The target is an AB hydrolase-1 domain-containing protein.

Target sequence: MAHRMLSGWISLFLLFLSPLAYVQPLQPQEGDWRPAEFCFHTGETRNDLRLHYYTLGDRSKPAVLLLHGTNQPVSALLADGFGGDLFGPGQPLDVTKHFIIIPESIGSGKSSKPSDGLRTQFPQYNYDDMVLAQYRLVTEALGIKHLRLVMGYSMGGMHTWLWGQKYPDMMDALVPMA

Starting minibinder sequence: QSLGEVLSPKEKKYFLKQLSFIMNDEFDELDELVDKIAKEYDPDEANLIIGIIVGKDKVGDVYFN

The predicted pose of the binder on its target:
């Protein structure tokens, strides 16, 4: 028994004895991409677009693009994936084996959106614009030339289809969900 | 609106297993699992579980080559 330990030691030892206490939470990196110019499908051009994104894992690993659904915050995707843990050891998107890229779409989260005070002055945008922004993030900001996988749910599933149509040689696999 | 809210625990296991086979280029095993799901569930439910790889004519030409 660690009777030689003060009360603080007992608490510390209990933490180290728990298997969950040794499992570190995923630590996503965050970034902003701010292109000098972004032209929307309508022809309107902006120089102040912000696309916020998250990454997991080592940049040298095969890259995976994950595309969230319409009302799905990236924090929920990081916690629950698309129906369970995707990122842990031995899981399909194990972060020790893959570089995971999770953009926040135009109109969502910390990315540029109408509610940033522009309201009706914000450019009209559609799924083509959102996929173009993702493509330019991947190729220009991150310098990635090929993707192991593009996967997305709901709105992100529609974007995944568009990725395959627009950039058919850029990925090994597409998983467009629901 | 996560898939976790749509899929049962068993169906989630099938989803993760399909994705694991894809990520490891185990396409024979994937085909066997897809066939198993198609036999185990009614067509609409099987399509939900399998439909992760929908439009295979175009997707298959692009994504598994």
């Amino acid at each position: 028994m660690a009777h030689r330990m003060l009360s603080g030691w007992i608490s510390l030892f209990l933490l180290f004895l728990s298997p969950l206490a040794y499992v570190q939470p995923l630590q996503p990196q965050e970034g902003d991409w701010r292109p000098a110019e972004f032209c929307f499908h309508t022809g309107e051009t902006r120089n102040d677009l912000r696309l916020h994104y998250y990454t997991l894992g080592d940049r040298s690993k095969p890259a995976v693009l994950l595309l969230h659904g319409t009302n799905q915050p990236v924090s929920a995707l990081l916690a629950d994936g698309f129906g369970g843990d995707l990122f842990g050891p031995g899981q399909p998107l194990d972060v020790t084996k893959h570089f995971i890229i999770i953009p926040e779409s135009i109109g969502s989260g910390k990315s540029s959106k109408p509610s940033d005070g522009l309201r009706t002055q914000f450019p009209q945008y559609n799924y083509d614009d959102m996929v173009l922004a993702q493509y330019r993030l991947v190729t220009e900001a991150l310098g990635i030339k090929h993707l192991r996988l593009v996967m997305g749910y709901s709105m992100g599933g529609m974007h995944t289809w568009l990725w395959g149509q627009k950039y058919p040689d850029m990925m090994d696999a597409l998983v467009p969900m629901a | 609106q996560s898939l976790g809210e749509v899929l049962s625990p068993k169906e989630k296991k099938y989803f993760l297993k399909q994705l694991s086979f894809i990520m490891n280029d185990e396409f024979d095993e994937l085909d066997e699992l897809v066939d198993k799901i198609a036999k185990e569930y009614d067509p609409d439910e099987a399509n939900l579980i399998i439909g992760i790889i929908v439009g295979k004519d175009k997707v298959g030409d692009v994504y598994f080559n």

All structures and outcomes here are computed predictions, untested by experiment.

## Variant 1

What do the binder mutations Leu3Ala, Val6Ile and Ile53Ala do to predicted affinity?

They leave it about unchanged, so the starting design remains the running best. Leu3 rests against the target's Phe82, Tyr153 and Met177, while alanine only grazes Met177, suggesting that this loop contact is dispensable here. Positions 6 and 53 contribute little contact before or after.

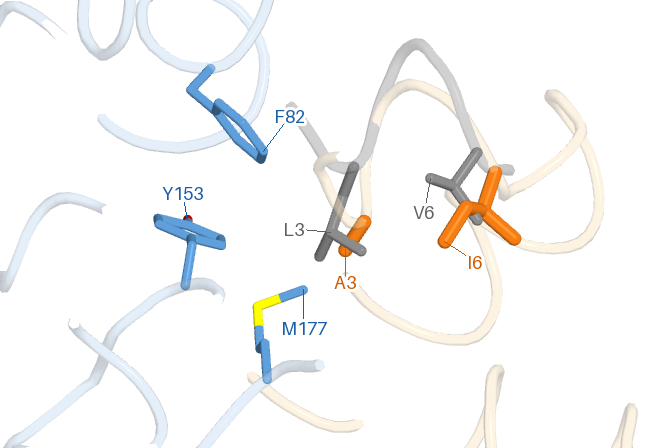
Leu3Ala and Val6Ile near target Phe82, Tyr153 and Met177, with old side chains gray, new ones orange and target residues blue. The close-ups each come from a single predicted structure, whose polar contacts are dashed; the text counts only contacts that most of the models share.

## Variant 2

Are Gln1Leu, Phe15Gly and Gly55Ser predicted to make the binder stickier?

No, less sticky, and the variant cannot be placed reliably on the target. Phe15, in the binder's first helix, lies against target Phe82 and Met177. Glycine removes that nonpolar bulk and can destabilize a helix, a plausible cause, though not an isolated one.

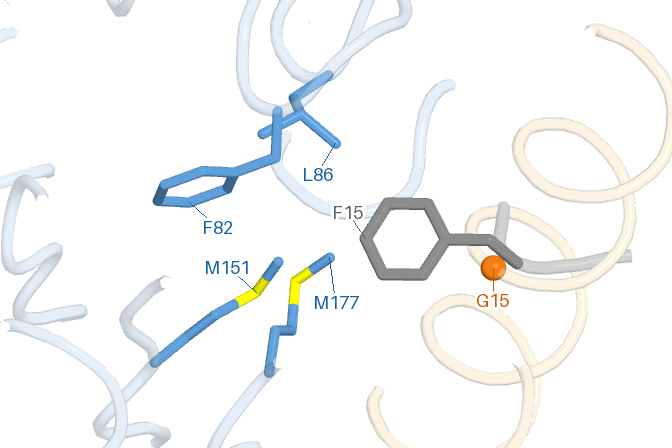
Phe15Gly near target Phe82, Leu86, Met151 and Met177.

## Variant 3

With Ile49Lys, Gly51Lys and Val54Ile, would the binder lose grip in the model?

No, its predicted grip tightens greatly, and this becomes the running best. The binder shifts, and its first strand, previously making little contact at these positions, forms backbone hydrogen bonds from Lys49 to target Ala178 and from Lys51 to Pro176. Lys51 also leans on Trp161 and Pro176, while Ile54 only brushes the target.

Binder Leu48 and Ile50 gain contacts with target Tyr153 and Met177, respectively. The gain probably reflects pairing between binder and target strands, which replacing a flexible glycine could encourage.

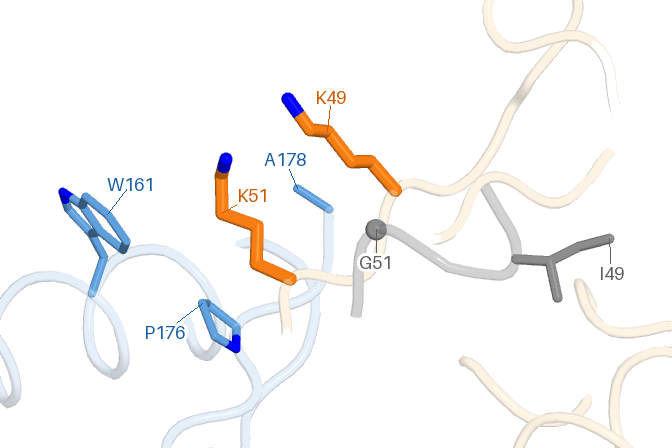
Gly51Lys and Ile49Lys near target Trp161, Pro176 and Ala178.

## Variant 4

Do Val6Phe, Leu19Phe and Asn24Asp improve predicted affinity?

No, it drops sharply, and no dependable binding pose emerges. Binder residues 6 and 24 are peripheral, but Leu19, on the first helix, fits against target Pro92 and Met151. A larger, rigid ring may crowd that site.

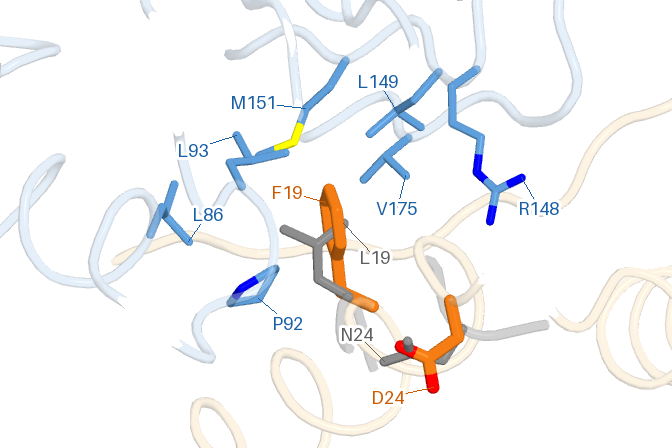
Leu19Phe and Asn24Asp near target Pro92, Arg148 and Met151.

## Variant 5

Is it true that Leu16Arg, Met23Ile and Glu26Asp weaken predicted binding relative to the running best?

No, it is comparable, and the running best stays. Binder residue 16 trades target Asp85 and Pro92 for Leu86. Ile23 loses Leu93 but keeps methionine's contacts with His98, Arg148 and Leu149, and its backbone bond to Arg148, so another nonpolar residue apparently serves here. Position 26 stays clear of the target.

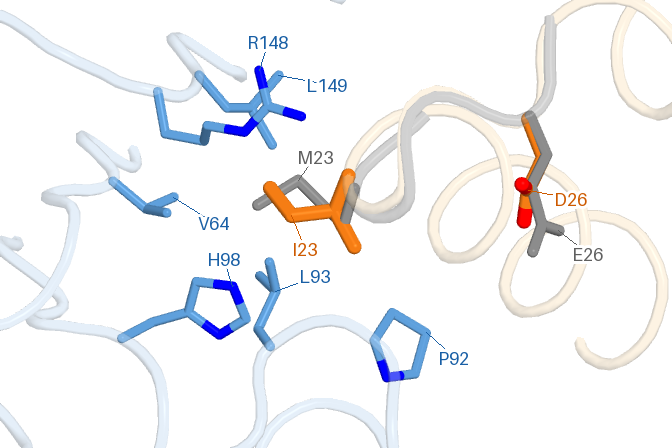
Met23Ile and Glu26Asp near target Leu93, His98, Arg148 and Leu149.

## Variant 6

Could Phe27Asp, Lys49Ile and Lys51Gly boost predicted binding?

No, they reduce it greatly. Restoring the original residues at 49 and 51 shifts the binder and erases their backbone bonds to target Ala178 and Pro176. This supports the importance of strand pairing, although Phe27Asp, away from the interface, might also disturb the binder's fold.

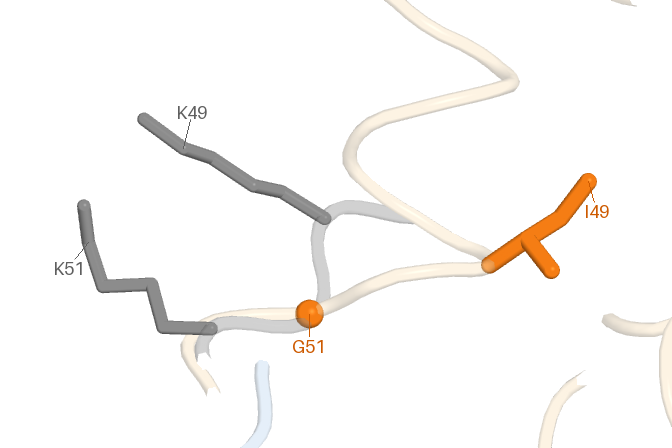
Lys51Gly and Lys49Ile, with the old binder laid onto the new pose and no target residue near enough to draw.

## Variant 7

What happens to predicted affinity with Val6Met, Ile50Val and Lys51Ala?

It falls steeply. Yet Val50 still meets target Met177, Ala51 keeps lysine's contacts with Trp161 and Pro176, including the backbone bond, and Met6 settles against Tyr153. Binder Leu16 loses Pro92, but Lys12 gains a salt bridge to Asp85. Smaller strand side chains may fit less snugly, though the contacts do not explain so large a loss.

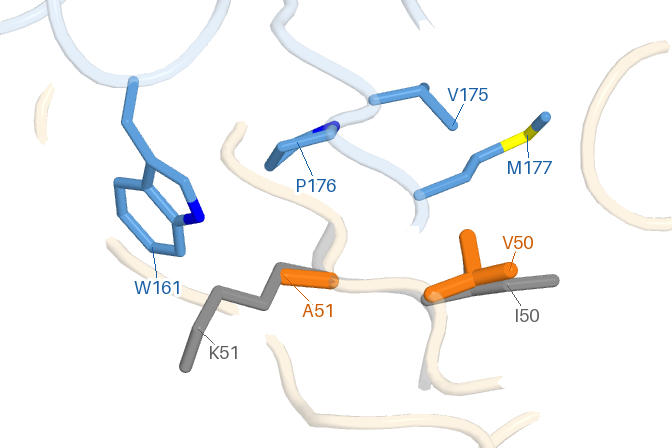
Lys51Ala and Ile50Val near target Trp161, Pro176 and Met177.

## Variant 8

Do Lys51Gln, Ile53Glu and Ile54Val make the modelled binder stickier?

No, about equally sticky, so the running best is kept. Residues 51 and 53 both lose target Trp161, and 53 also loses Pro176, but their backbone bonds to Pro176 and Leu174, respectively, survive. Position 54 remains marginal. Pairing seems to matter more here than a positive charge at 51.

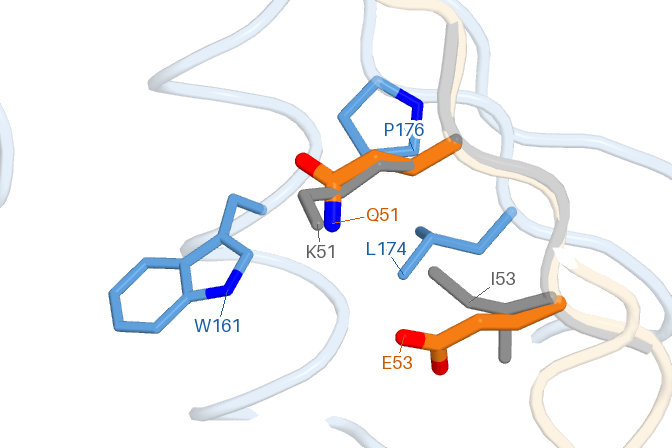
Lys51Gln and Ile53Glu near target Trp161, Leu174 and Pro176.

## Variant 9

Would Lys12Ile, Ser20Met and Asp25Gln loosen the binder's predicted grip?

Yes, severely, leaving its placement uncertain. Binder Asp25, in a loop, forms a salt bridge with target Arg148 that neutral glutamine cannot reproduce. That may be the cause, but Lys12 against Phe82 and Ser20 near Pro92 change too.

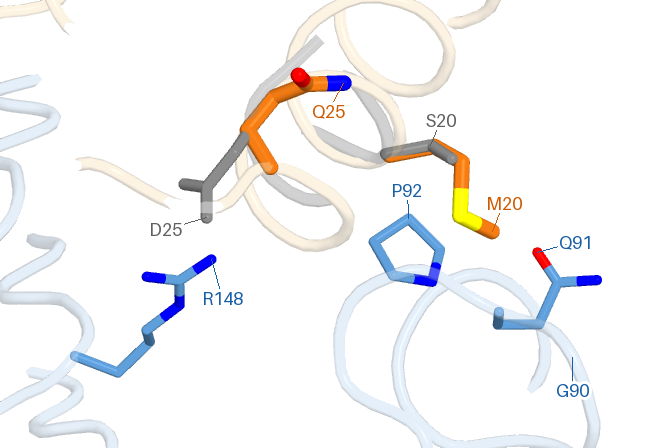
Ser20Met and Asp25Gln near target Gln91, Pro92 and Arg148.

## Variant 10

Does computed affinity improve with Lys12Arg, Phe15Arg and Leu48Ile?

No, it drops greatly, with no trustworthy pose. In the running best, Lys12 touches target Phe82, and Leu48 touches Tyr153 and Ala178. Phe15Arg is the likeliest cause, since it puts a charge where a ring covers the nonpolar Phe82, Met151 and Met177.

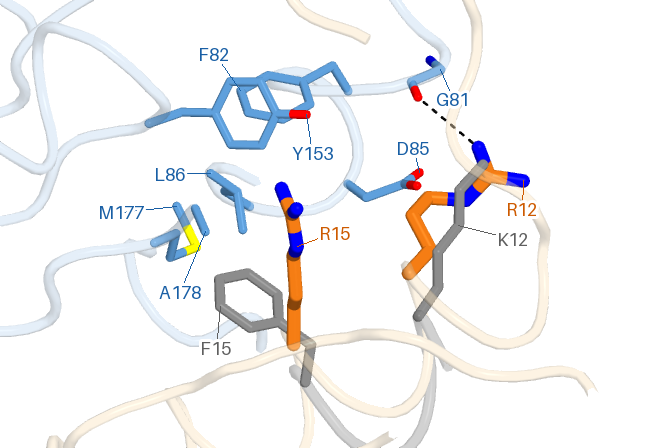
Phe15Arg and Lys12Arg near target Phe82, Asp85 and Met177.

## Variant 11

A colleague expects Lys12Arg, Leu48Val and Lys49Arg to bind more poorly than the running best. Does the prediction agree?

No, predicted binding is comparable, and nothing is carried forward. Arg12 keeps target Phe82, and Arg49 keeps the backbone bond to Ala178. The shorter Val48 loses Tyr153 and only skims Ala178. Tolerance at 12 and 48 strengthens the suspicion that Phe15Arg caused the previous loss.

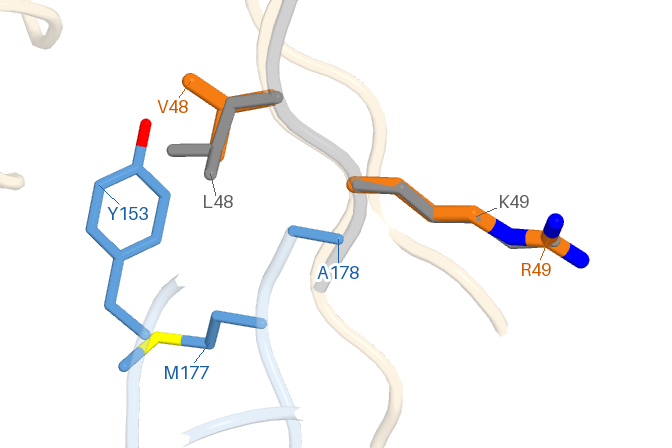
Lys49Arg and Leu48Val near target Tyr153, Met177 and Ala178.

## Variant 12

Could Phe15Asn, Ile52Thr and Lys58Arg strengthen binding in the model?

No, predicted binding is much weaker. Small, polar Asn15 scarcely reaches target Phe82 and loses Met151 and Met177, while positions 52 and 58 have little or no contact either way. Uncovering this nonpolar patch again seems costly.

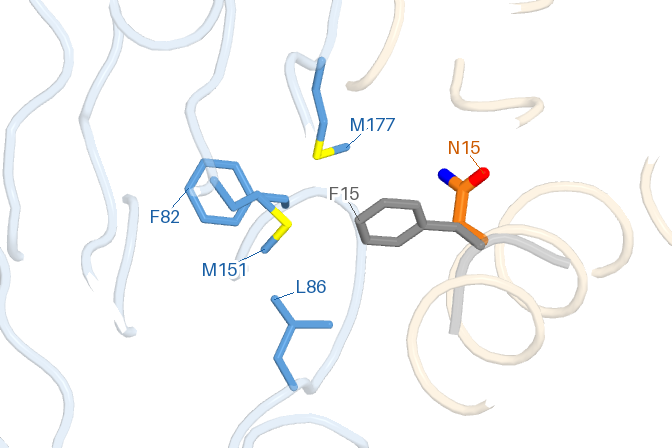
Phe15Asn near target Phe82, Met151 and Met177.

## Variant 13

How do Leu7Met, Lys13Glu and Gly60Leu affect predicted affinity?

They raise it, and this becomes the running best. The contacts do not show why: Met7 touches target Phe82 less than leucine does, and residues 13 and 60 make no lasting target contact. Replacing glycine might steady the binder's second strand, but that is conjecture.

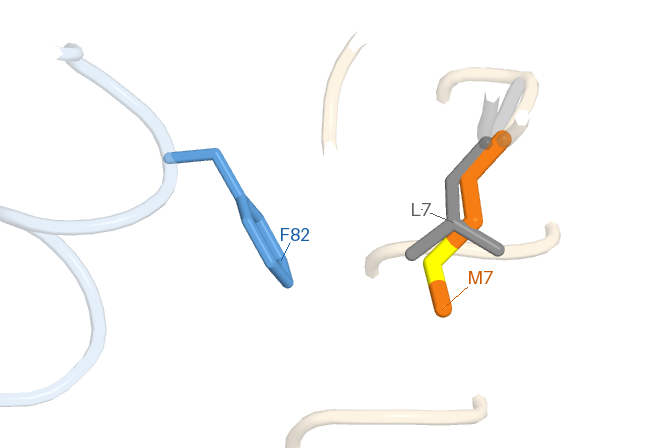
Leu7Met near target Phe82.

## Variant 14

Is the binder predicted to be stickier with Met23Leu, Leu48Thr and Ile54Glu?

No, far less sticky. Leu23 keeps its backbone bond to target Arg148 and gains Pro92, but loses side-chain contact with His98 and Arg148. Thr48 and Glu54 make no stable contact, and the binder shifts. Since Val48 gives up Tyr153 without evident cost, that loss alone is an unlikely explanation; several changes may add up.

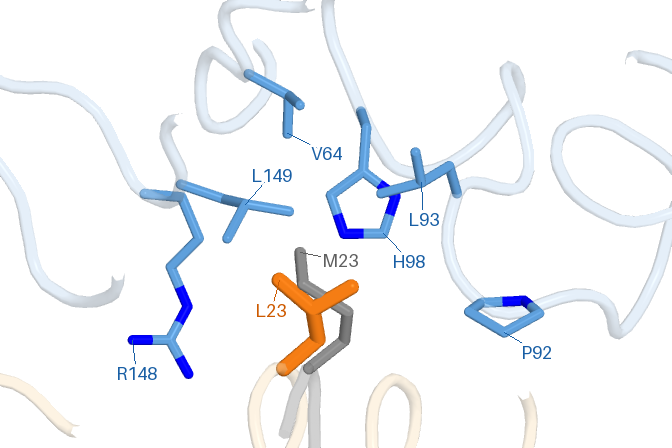
Met23Leu near target Pro92, Leu93, His98, Arg148 and Leu149.

## Variant 15

If Leu16Val, Asn24Gln and Asn47Glu were introduced, would the modelled grip loosen?

Yes, by a large margin. Val16 still touches target Pro92, Gln24 still brushes Arg148, and Glu47 loses only a faint contact with Ala178. Elsewhere, binder Met23 loses its backbone bond to Arg148, and Leu48 leaves Tyr153. Valine suits helices poorly and may unsettle this one, but the cause is unclear.

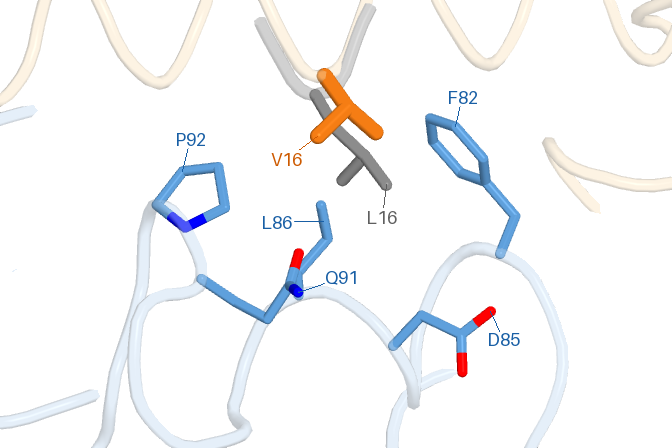
Leu16Val near target Asp85, Leu86 and Pro92.

## Variant 16

Would predicted affinity improve with Leu3Trp, Leu16His and Ile54Lys?

No, it drops. Trp3 keeps leucine's contacts and adds a hydrogen bond to the backbone of target Phe82, while His16 exchanges Pro92 for Leu86 and a hydrogen bond to Gln91. Lys54 remains marginal, but the neighboring binder loop loses Gly55's backbone bond to Asp172 and Lys56's salt bridge to Asp169. Those losses may outweigh the new bonds.

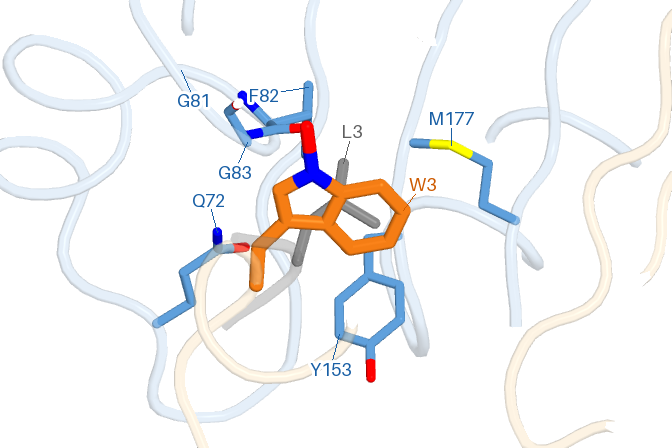
Leu3Trp near target Phe82, Tyr153 and Met177.

## Variant 17

Is it true that Gln1His, Lys12Arg and Phe15Leu give poorer predicted binding than the running best?

No, it is comparable, and the running best stands. His1 preserves a backbone bond to target Gln72, and Arg12 picks up Phe82. Leu15 loses Met151 but still covers Phe82 and Met177, suggesting that this position needs nonpolar bulk more than an aromatic ring.

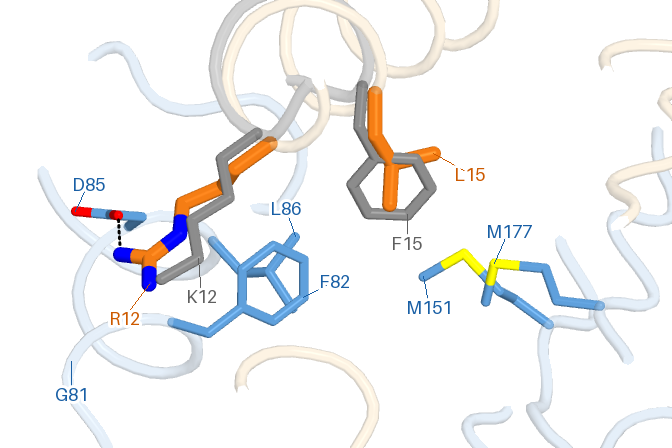
Phe15Leu and Lys12Arg near target Phe82, Met151 and Met177.

## What the target favors

The overall best is variant 13, carrying Leu7Met, Lys13Glu, Ile49Lys, Gly51Lys, Val54Ile and Gly60Leu. Its interface is modelled confidently, and it is predicted to bind far better than the start.

Final sequence: QSLGEVMSPKEKEYFLKQLSFIMNDEFDELDELVDKIAKEYDPDEANLKIKIIIGKDKVLDVYFN

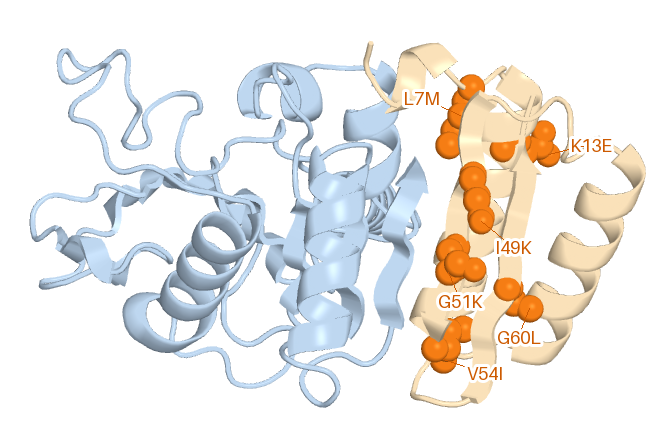
The whole final complex, with the target pale blue, the binder pale orange and side chains that differ from the start as orange spheres.

The predictions favor a binder strand whose residues 49, 51 and 53 pair through the backbone with target Ala178, Pro176 and Leu174, with Ile50 against Met177. Long side chains suit 49 (lysine or arginine) and 51 (lysine or glutamine). The following loop adds Gly55's bond to Asp172 and Lys56's salt bridge to Asp169.

On the first helix, they favor phenylalanine or leucine at 15 over target Phe82 and Met177, leucine at 19 against Pro92 and Met151, and methionine or isoleucine at 23 beside His98 and Leu149. Just beyond, acidic Asp25 complements target Arg148.

Because mutations come in groups, the cautions are inferences. The strongest are against glycine or polar residues at 15 and glycine at 51. More tentatively, the predictions discourage alanine at 51, a ring at 19, valine at 16, leucine at 23 and removing the charge at 25.